Client: The target is the H/ACA RNA-protein complex protein Gar1, from unclassified Candidatus Hadarchaeia.

Target sequence: MRSLGKVMHVTKRGLVLRVERPMKPGNSVYDGERKRVGSILDAFGPVNSPYLAIRPAQTMTHEKLAALVGKELYIMGERYGRKAGKAAHMSGMRKRKARARL

Starting nanobody, numbered sequentially along the chain: QVQLQESGGGLVQAGGSLRLSCAVSGSIFSSSIMDWYRQAPGKQRELVASLNPVGVTIYADSVKGRFTITRDNAKNTVYLQMNSLKPEDTAVYYCHALDISGDSPLDYRRYWGQGTQVTVSS

Backbone model:
């Protein structure tokens, strides 16, 4: 597993994380015990310091989500590319630096 | 209307300290993630520190161990204590709030202060 970012808050509909770069929706997210927490819903905020919204798995209760605040979450381990542009694995970080997505 | 007002910037010698304050008007403070960003001339704005309502923090690697973000919920104010200042810390520092009280990420609101100048002379 590769580190994704720290849980900053529990919300009405899931979690908000702080991450180092934007992530595409859909990838599953795990806790430190390899238990699935949910999936990436959207990224917003500055490109080089984004927030990440997580849609929780159906098995996650509000109590379980709240217990994750302050903890690191993870993604499953393919090679994590540092690529720009749509032909690359990664989304283009520089496309979002000047604008928030809210 | 929500307003964020920074104060505490100024000119300081290298090795010195400053404390920045950001007062938040309006009802969003208790539900917000509070951030400090900075922007040096010719560079992009970067995250310095982030603090959630219950004390979870994140710091940029360049400031870890020197800067401390705190909040006072009774005063609706967030602080940045900056110790061991270096010339490369020279920037305009911006307070930022992410209000997550909405039902979904599409309803979250972001607010910026006007900025306060910090200048660290060598």
């Amino acid at each position: 597993m590769r580190s994704l970012g720290k849980v900053m808050h529990v919300t009405k509909r899931g979690l908000v994380l702080r991450v180092e770069r934007p992530m595409k929706p859909g990838n599953s997210v795990y806790d430190g015990e390899r238990k699935r927490v949910g999936s990436i819903l959207d990224a917003f905020g500055p490109v080089n310091s984004p927030y990440l919204a997580i849609r929780p798995a159906q098995t996650m209760t509000h109590e379980k989500l709240a217990a994750l605040v302050g903890k690191e979450l993870y993604i499953m381990g393919e090679r994590y590319g540092r690529k720009a542009g749509k032909a690359a694995h990664m989304s283009g970080m520089r496309k979002r630096k000047a604008r928030a997505r809210l | 209307q929500v307003q964020l007002q920074e104060s505490g910037g100024g000119l300081v010698q290298a090795g010195g300290s400053l404390r920045l304050s950001c007062a938040v008007s309006g009802s969003i403070f208790s539900s917000s993630i509070m951030d400090w960003y900075r922007q040096a001339p010719g560079k992009q704005r970067e995250l310095v520190a982030s603090l959630n309502p219950v004390g979870v923090t994140i710091y940029a690697d360049s400031v870890k161990g020197r800067f401390t973000i705190t909040r006072d919920n009774a005063k609706n104010t967030v602080y940045l204590q900056m110790n061991s200042l270096k010339p490369e810390d020279t920037a305009v520092y911006y307070c930022h709030a992410l209000d997550i009280s909405g039902d979904s990420p599409l309803d979250y609101r972001r607010y910026w202060g006007q900025g306060t100048q910090v200048t660290v002379s060598s």

Consultant: All structures and binding outcomes here are computed predictions, not measurements.

Client: The binder's Asn52, in CDR2, rests against target Met8 and hydrogen-bonds to its backbone. In what direction, if any, would asparagine 52 to aspartate move predicted binding?

Consultant: Sharply downward. The variant has no reliable bound position, so its contacts are unknown. Aspartate lacks the amide's hydrogen-bond donor and adds a charge, which probably suits that backbone poorly.

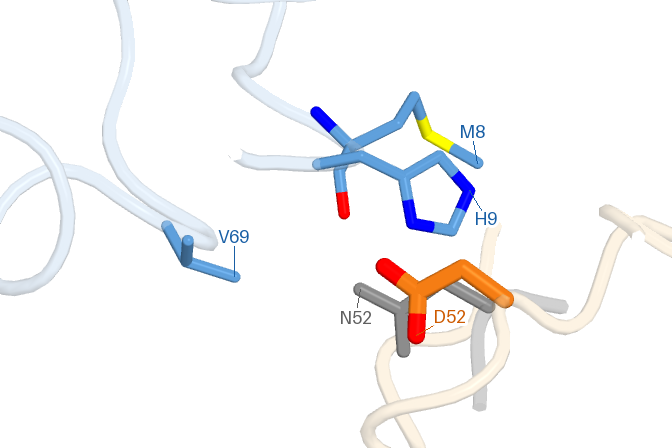
Asparagine 52 to aspartate, with the old side chain gray, the new one orange, and target Met8, His9 and Val69 blue. Dashes in these pictures mark polar contacts in a single prediction; the discussion ignores those that don't recur across predictions.

Client: Can asparagine 52 to tryptophan, at that same Met8 contact, out-bind the starting design?

Consultant: No, a tie is predicted. The binder shifts, laying the ring against target Lys6, Val7, Met8 and Arg18. This broader packing may offset losing hydrogen bonds, including the one to Met8. Asparagine stays.

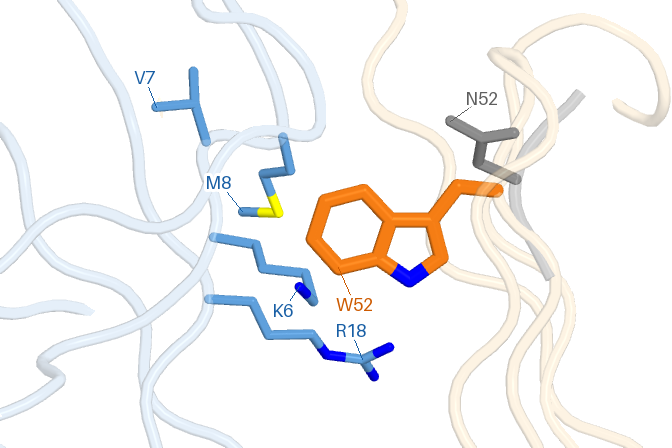
Asparagine 52 to tryptophan beside target Lys6, Val7, Met8 and Arg18, with the old binder overlaid on the new pose.

Client: Val56 in CDR2 touches target Lys6, Met8 and Gly70. I need a binder at least as good as the start. Does valine 56 to serine clear that bar?

Consultant: No, it is predicted to fall short. Its placement on the target is uncertain, but small, polar serine probably cannot replace valine's nonpolar packing.

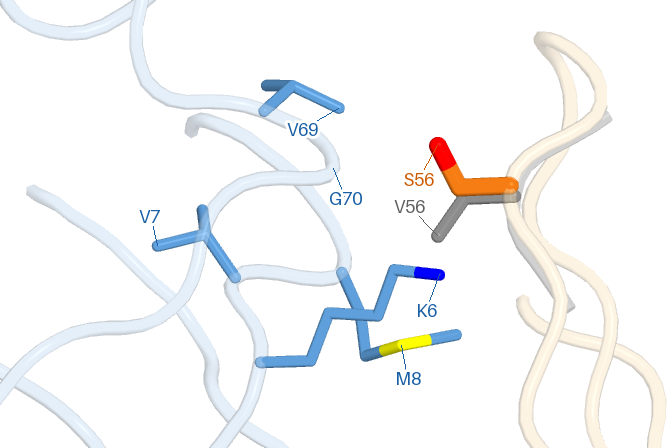
Valine 56 to serine, near target Lys6, Met8 and Gly70.

Client: Which way, if any, would valine 56 to leucine move binding at that patch?

Consultant: Upward in the prediction, making this the current lead. Leucine keeps target Met8 and Gly70 but loses Lys6, as does the binder's Thr57. Its larger nonpolar surface may help, though the contacts do not explain the gain.

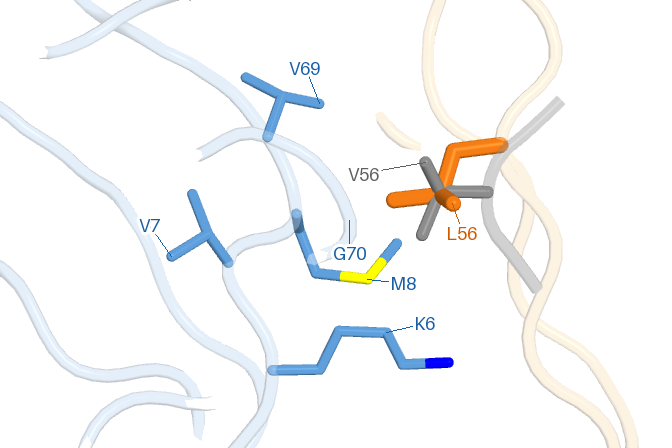
Valine 56 to leucine, near target Lys6, Met8 and Gly70.

Client: Gly102 in CDR3 just grazes target Lys12. Can glycine 102 to serine out-bind the current lead?

Consultant: No, the prediction is a tie, so glycine stays. Serine only brushes target Thr11, while gains and losses elsewhere seem to cancel.

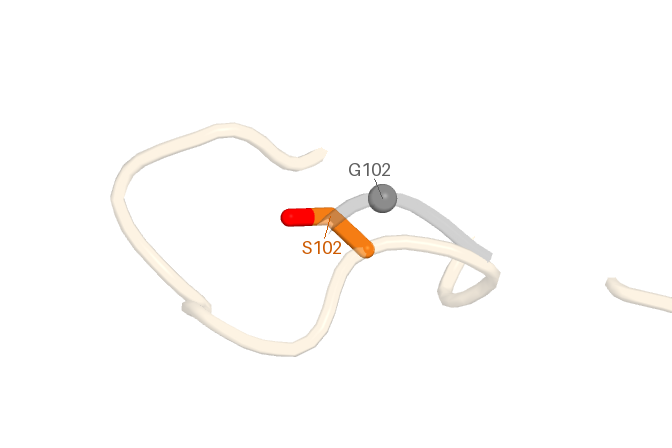
Glycine 102 to serine, with the old binder overlaid on the new pose and no target residue close enough to draw.

Client: Asp99 in CDR3 has no lasting contact with the target. Is the aspartate 99 to tyrosine variant at least as good as the current lead?

Consultant: Yes, it surpasses it in predicted binding and takes over as lead. Tyrosine makes no lasting contact either. Among other shifts, binder Ile100 reaches target Val16, and binder Asp103 gains a backbone hydrogen bond with target Thr11, while a few contacts disappear. The benefit may be indirect, through the loop's shape or charge.

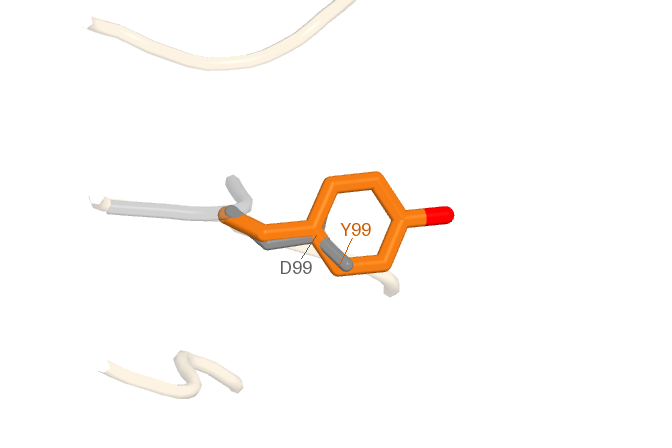
Aspartate 99 to tyrosine, with the old binder overlaid on the new pose and no target residue close enough to draw.

Client: Leu98 in CDR3 lies against target Phe44 and Tyr51. In what direction, if any, would leucine 98 to tyrosine move binding?

Consultant: Steeply downward, by prediction. Tyrosine keeps both partners and adds target Val16, but binder Ile100 loses Val16 and binder Leu106 loses target Ala53. The larger ring may crowd its neighbors off this nonpolar surface.

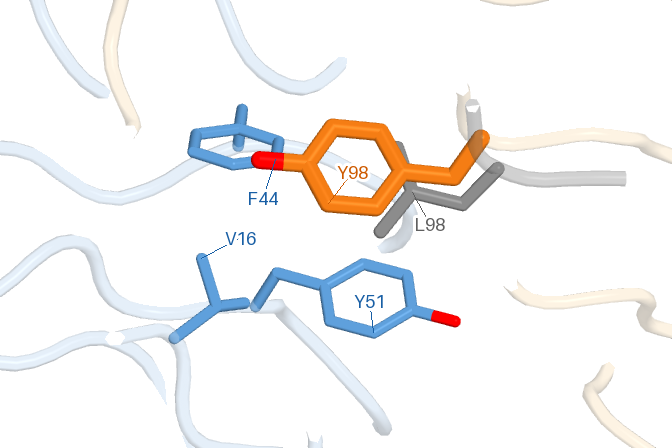
Leucine 98 to tyrosine, with target Val16, Phe44 and Tyr51.

Client: Pro105 in CDR3 sits on target Gly14 and Ala53. Can proline 105 to threonine out-bind the current lead?

Consultant: No, it is expected to fall far short. Threonine additionally touches target Leu15 and Val16, yet binder Leu106 leaves Ala53. Proline's ring restricts the backbone, and that probably matters more than extra contacts.

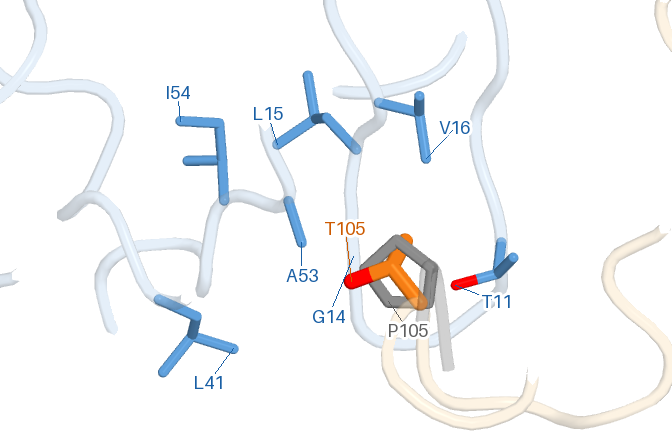
Proline 105 to threonine, with target Gly14, Leu15, Val16 and Ala53.

Client: Arg110 in CDR3 leans on target Gly45. Does arginine 110 to tyrosine at least match the current lead?

Consultant: No, its predicted binding falls short. Tyrosine hardly reaches Gly45, and a new hydrogen bond from binder Gln44 to target Asn48 does not compensate. A rigid ring may follow this surface less well than a flexible chain.

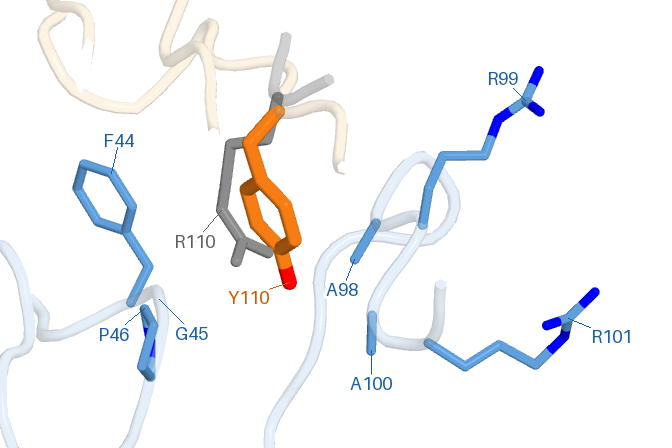
Arginine 110 to tyrosine, near target Phe44, Gly45 and Pro46.

Client: In the current lead, Gly102 skims target Thr11. Where would glycine 102 to serine move binding now?

Consultant: Nowhere; predicted binding stays put, and glycine remains. The backbones of serine and target Lys12 form a hydrogen bond, and binder Asp103 gains a salt bridge with target Arg13. Such polar links may only repay the cost of displacing water.

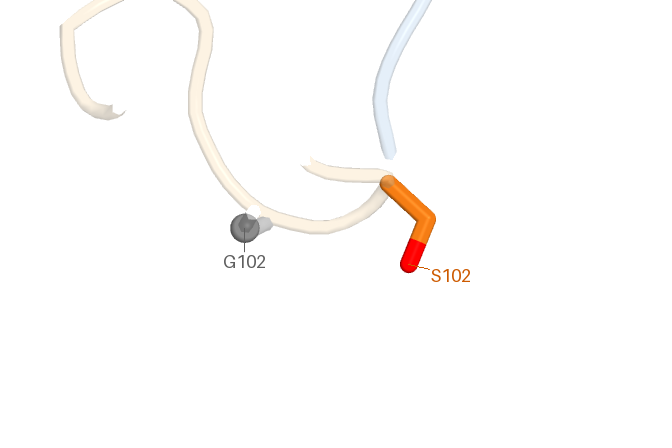
Glycine 102 to serine, with the old binder overlaid on the new pose and no target residue near enough to show.

Client: Asp35 in CDR1 forms a salt bridge with target Arg18 and a hydrogen bond with target Tyr51. Can aspartate 35 to glutamate out-bind the current lead?

Consultant: No, they tie in the prediction, and aspartate stays. Glutamate preserves both interactions, suggesting that the site accommodates an acid of either length.

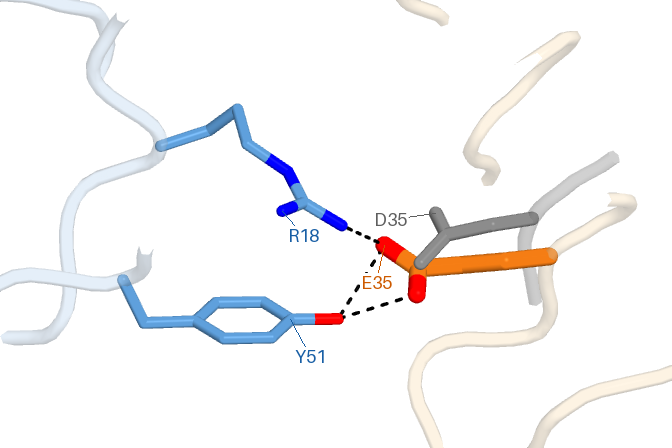
Aspartate 35 to glutamate, with target Arg18 and Tyr51.

Client: Tyr108 in CDR3 meets target Phe44. With the current lead as the bar, does tyrosine 108 to phenylalanine clear it?

Consultant: Yes, it is a predicted match, though it is not carried forward. The ring still meets Phe44, so the hydroxyl appears dispensable.

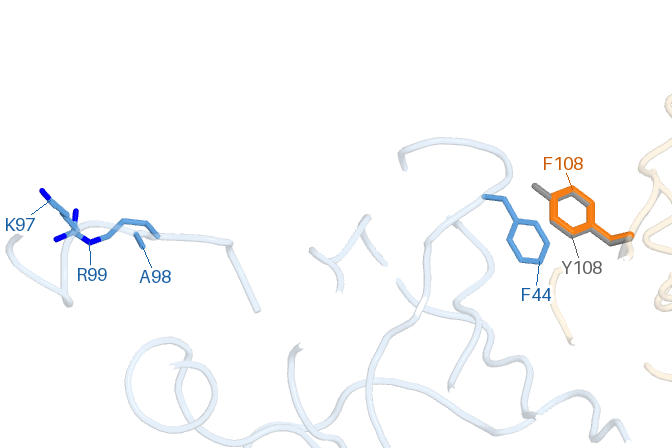
Tyrosine 108 to phenylalanine, near target Phe44, Lys97, Ala98 and Arg99.

Client: The binder's Asn52 still bonds to the backbone of target Met8. Which way, if any, would asparagine 52 to leucine move binding?

Consultant: Far downward, as modelled. Leucine touches Met8, but its side chain cannot hydrogen-bond, and nearby CDR2 contacts loosen. Together with aspartate, this suggests that the donor matters, with tryptophan perhaps compensating through its wider packing and shifted pose.

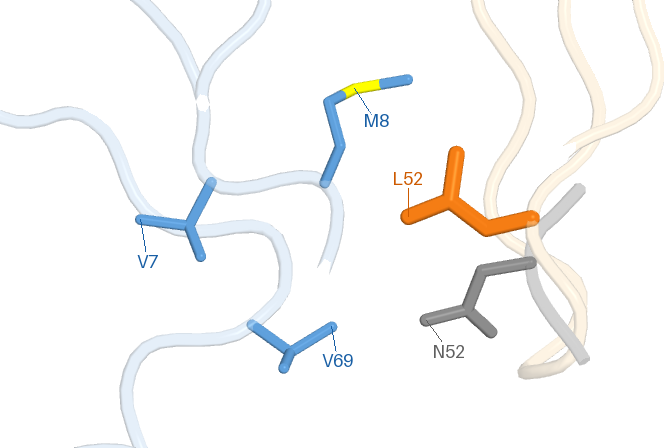
Asparagine 52 to leucine, with target Val7, Met8 and Val69.

Client: The binder's Leu56 contacts target Met8 and Gly70. Can the reversal, leucine 56 to valine, out-bind the current lead?

Consultant: Yes, it is predicted to, and it becomes the lead. Valine touches target Lys6 and Gly70, binder Thr57 and Ile58 regain Lys6, and binder His96 meets target Tyr51. The opposite mutation was favored before Tyr99 arrived, so the preference may depend on that background or reflect variability in the predictions.

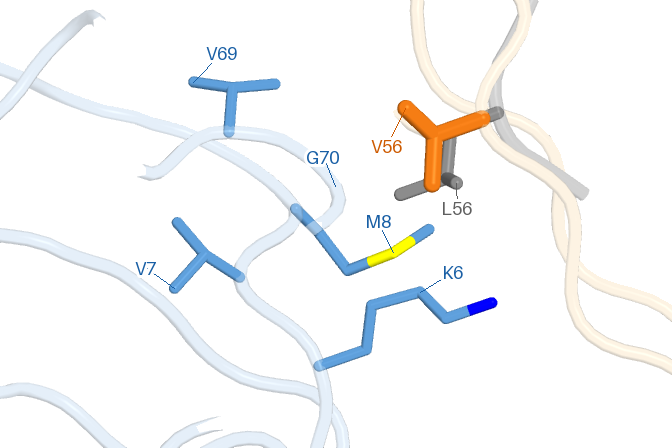
Leucine 56 to valine, near target Lys6, Met8 and Gly70.

Client: The binder's Pro105 still covers target Gly14 and Ala53. I need something no weaker than the current lead. Does proline 105 to leucine qualify?

Consultant: No, it falls far short in the prediction. Leucine adds target Leu15, but binder Asp103 loses its backbone bond to target Arg13, and binder Leu106 again leaves Ala53. With polar and nonpolar replacements both suffering, proline's likely role is shaping the loop.

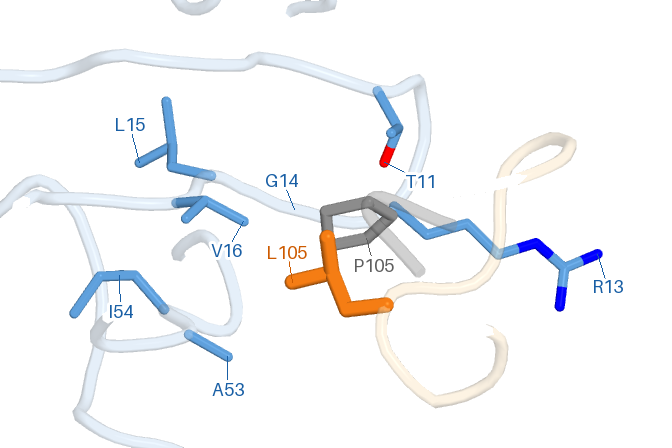
Proline 105 to leucine, with target Arg13, Gly14, Leu15 and Ala53.

Client: Returning to the binder's Arg110, against target Gly45, in what direction would arginine 110 to methionine move binding, if any?

Consultant: In neither; computed binding holds level, and arginine stays. Methionine touches Gly45 and target Phe44. Given the tyrosine result, a long, flexible chain seems more useful here than the charge itself.

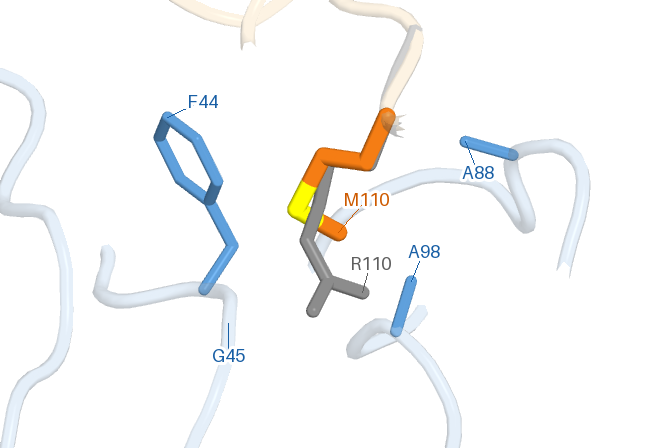
Arginine 110 to methionine near target Phe44 and Gly45, with the old binder overlaid on the new pose.

Client: Ile58 in CDR2 nestles among target Lys6, Met8 and Arg18. Can isoleucine 58 to tryptophan out-bind the current lead?

Consultant: No, weaker binding is predicted. Tryptophan retains only Arg18, probably because its broad ring cannot settle between those long side chains.

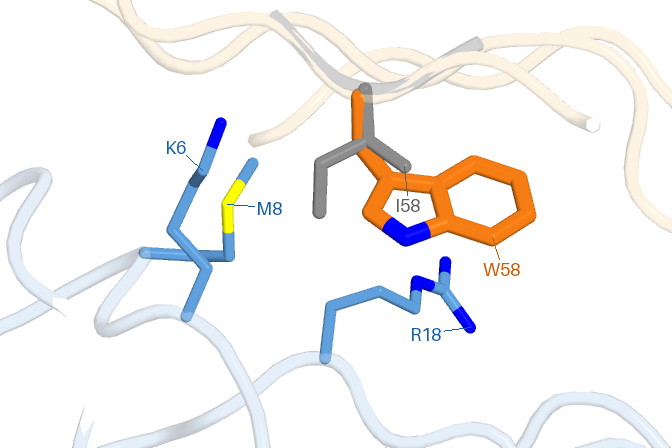
Isoleucine 58 to tryptophan, with target Lys6, Met8 and Arg18.

Client: The binder's Val56 now touches target Lys6 and Gly70. Does valine 56 to tryptophan meet the bar set by the current lead?

Consultant: No, it is predicted to miss it. Tryptophan keeps Gly70 but trades Lys6 for target Val69. Considering serine and leucine too, the site seems to suit a moderately sized aliphatic side chain.

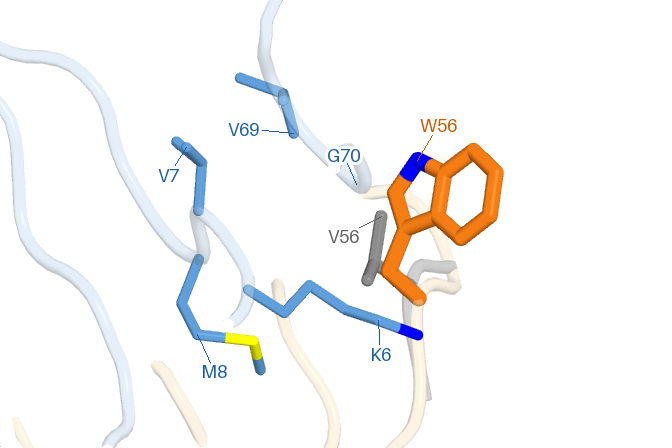
Valine 56 to tryptophan, near target Lys6, Val69 and Gly70.

Client: Leu106 in CDR3 presses against target Leu41 and Ala53. Which way, if any, would leucine 106 to glycine move binding?

Consultant: Downward, by a large predicted margin. Glycine loses Leu41 and scarcely reaches Ala53, and binder His96 comes off target Tyr51. Removing the side chain probably both uncovers a nonpolar patch and loosens the loop.

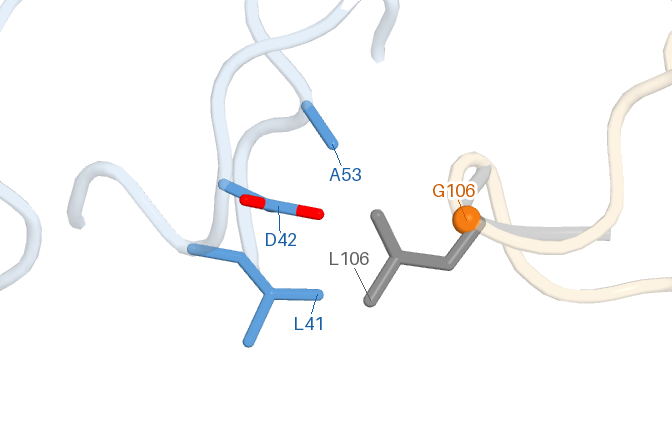
Leucine 106 to glycine, with target Leu41, Asp42 and Ala53.

Client: Which design comes out best overall?

Consultant: The lead with valine restored at position 56. Its only difference from the start is aspartate 99 to tyrosine, yet it is predicted to bind far better, with a confidently modelled interface.

Final sequence: QVQLQESGGGLVQAGGSLRLSCAVSGSIFSSSIMDWYRQAPGKQRELVASLNPVGVTIYADSVKGRFTITRDNAKNTVYLQMNSLKPEDTAVYYCHALYISGDSPLDYRRYWGQGTQVTVSS

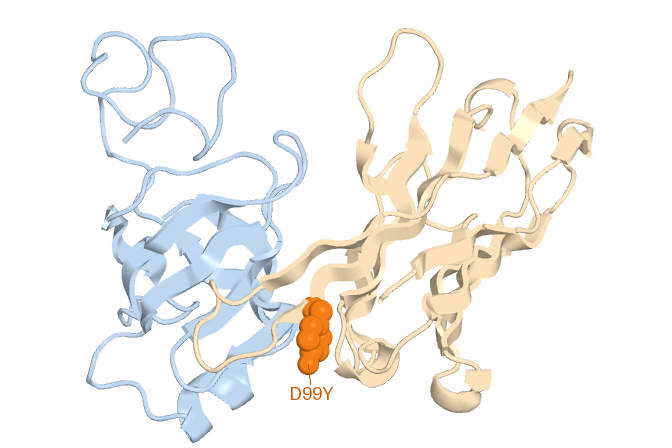
The whole final complex, with the target pale blue, the binder pale orange and the binder's Tyr99 as orange spheres.

Client: What does this target want from a binder?

Consultant: The predictions favor a well-shaped CDR3 laying nonpolar side chains across the target's strands. That means Leu98 on target Phe44 and Tyr51, Pro105 on target Gly14 and Ala53, and Leu106 on target Leu41 and Ala53. Binder position 108 accepts tyrosine or phenylalanine, and 110 a flexible arginine or methionine. Tyrosine is favored over aspartate at 99, apparently indirectly.

In CDR2, they favor Asn52 bonding to the backbone of target Met8, with compact aliphatic residues at 56 and 58 near target Lys6. In CDR1, either acid at 35 pairs with target Arg18 and Tyr51.

They disfavor replacing the binder's Pro105, stripping Leu106 of its side chain, placing aspartate or leucine at 52 or serine at 56, and putting bulky rings at 56, 58, 98 or 110. Touching more of the target is no guarantee of better predicted binding, especially when neighboring residues lose their hold.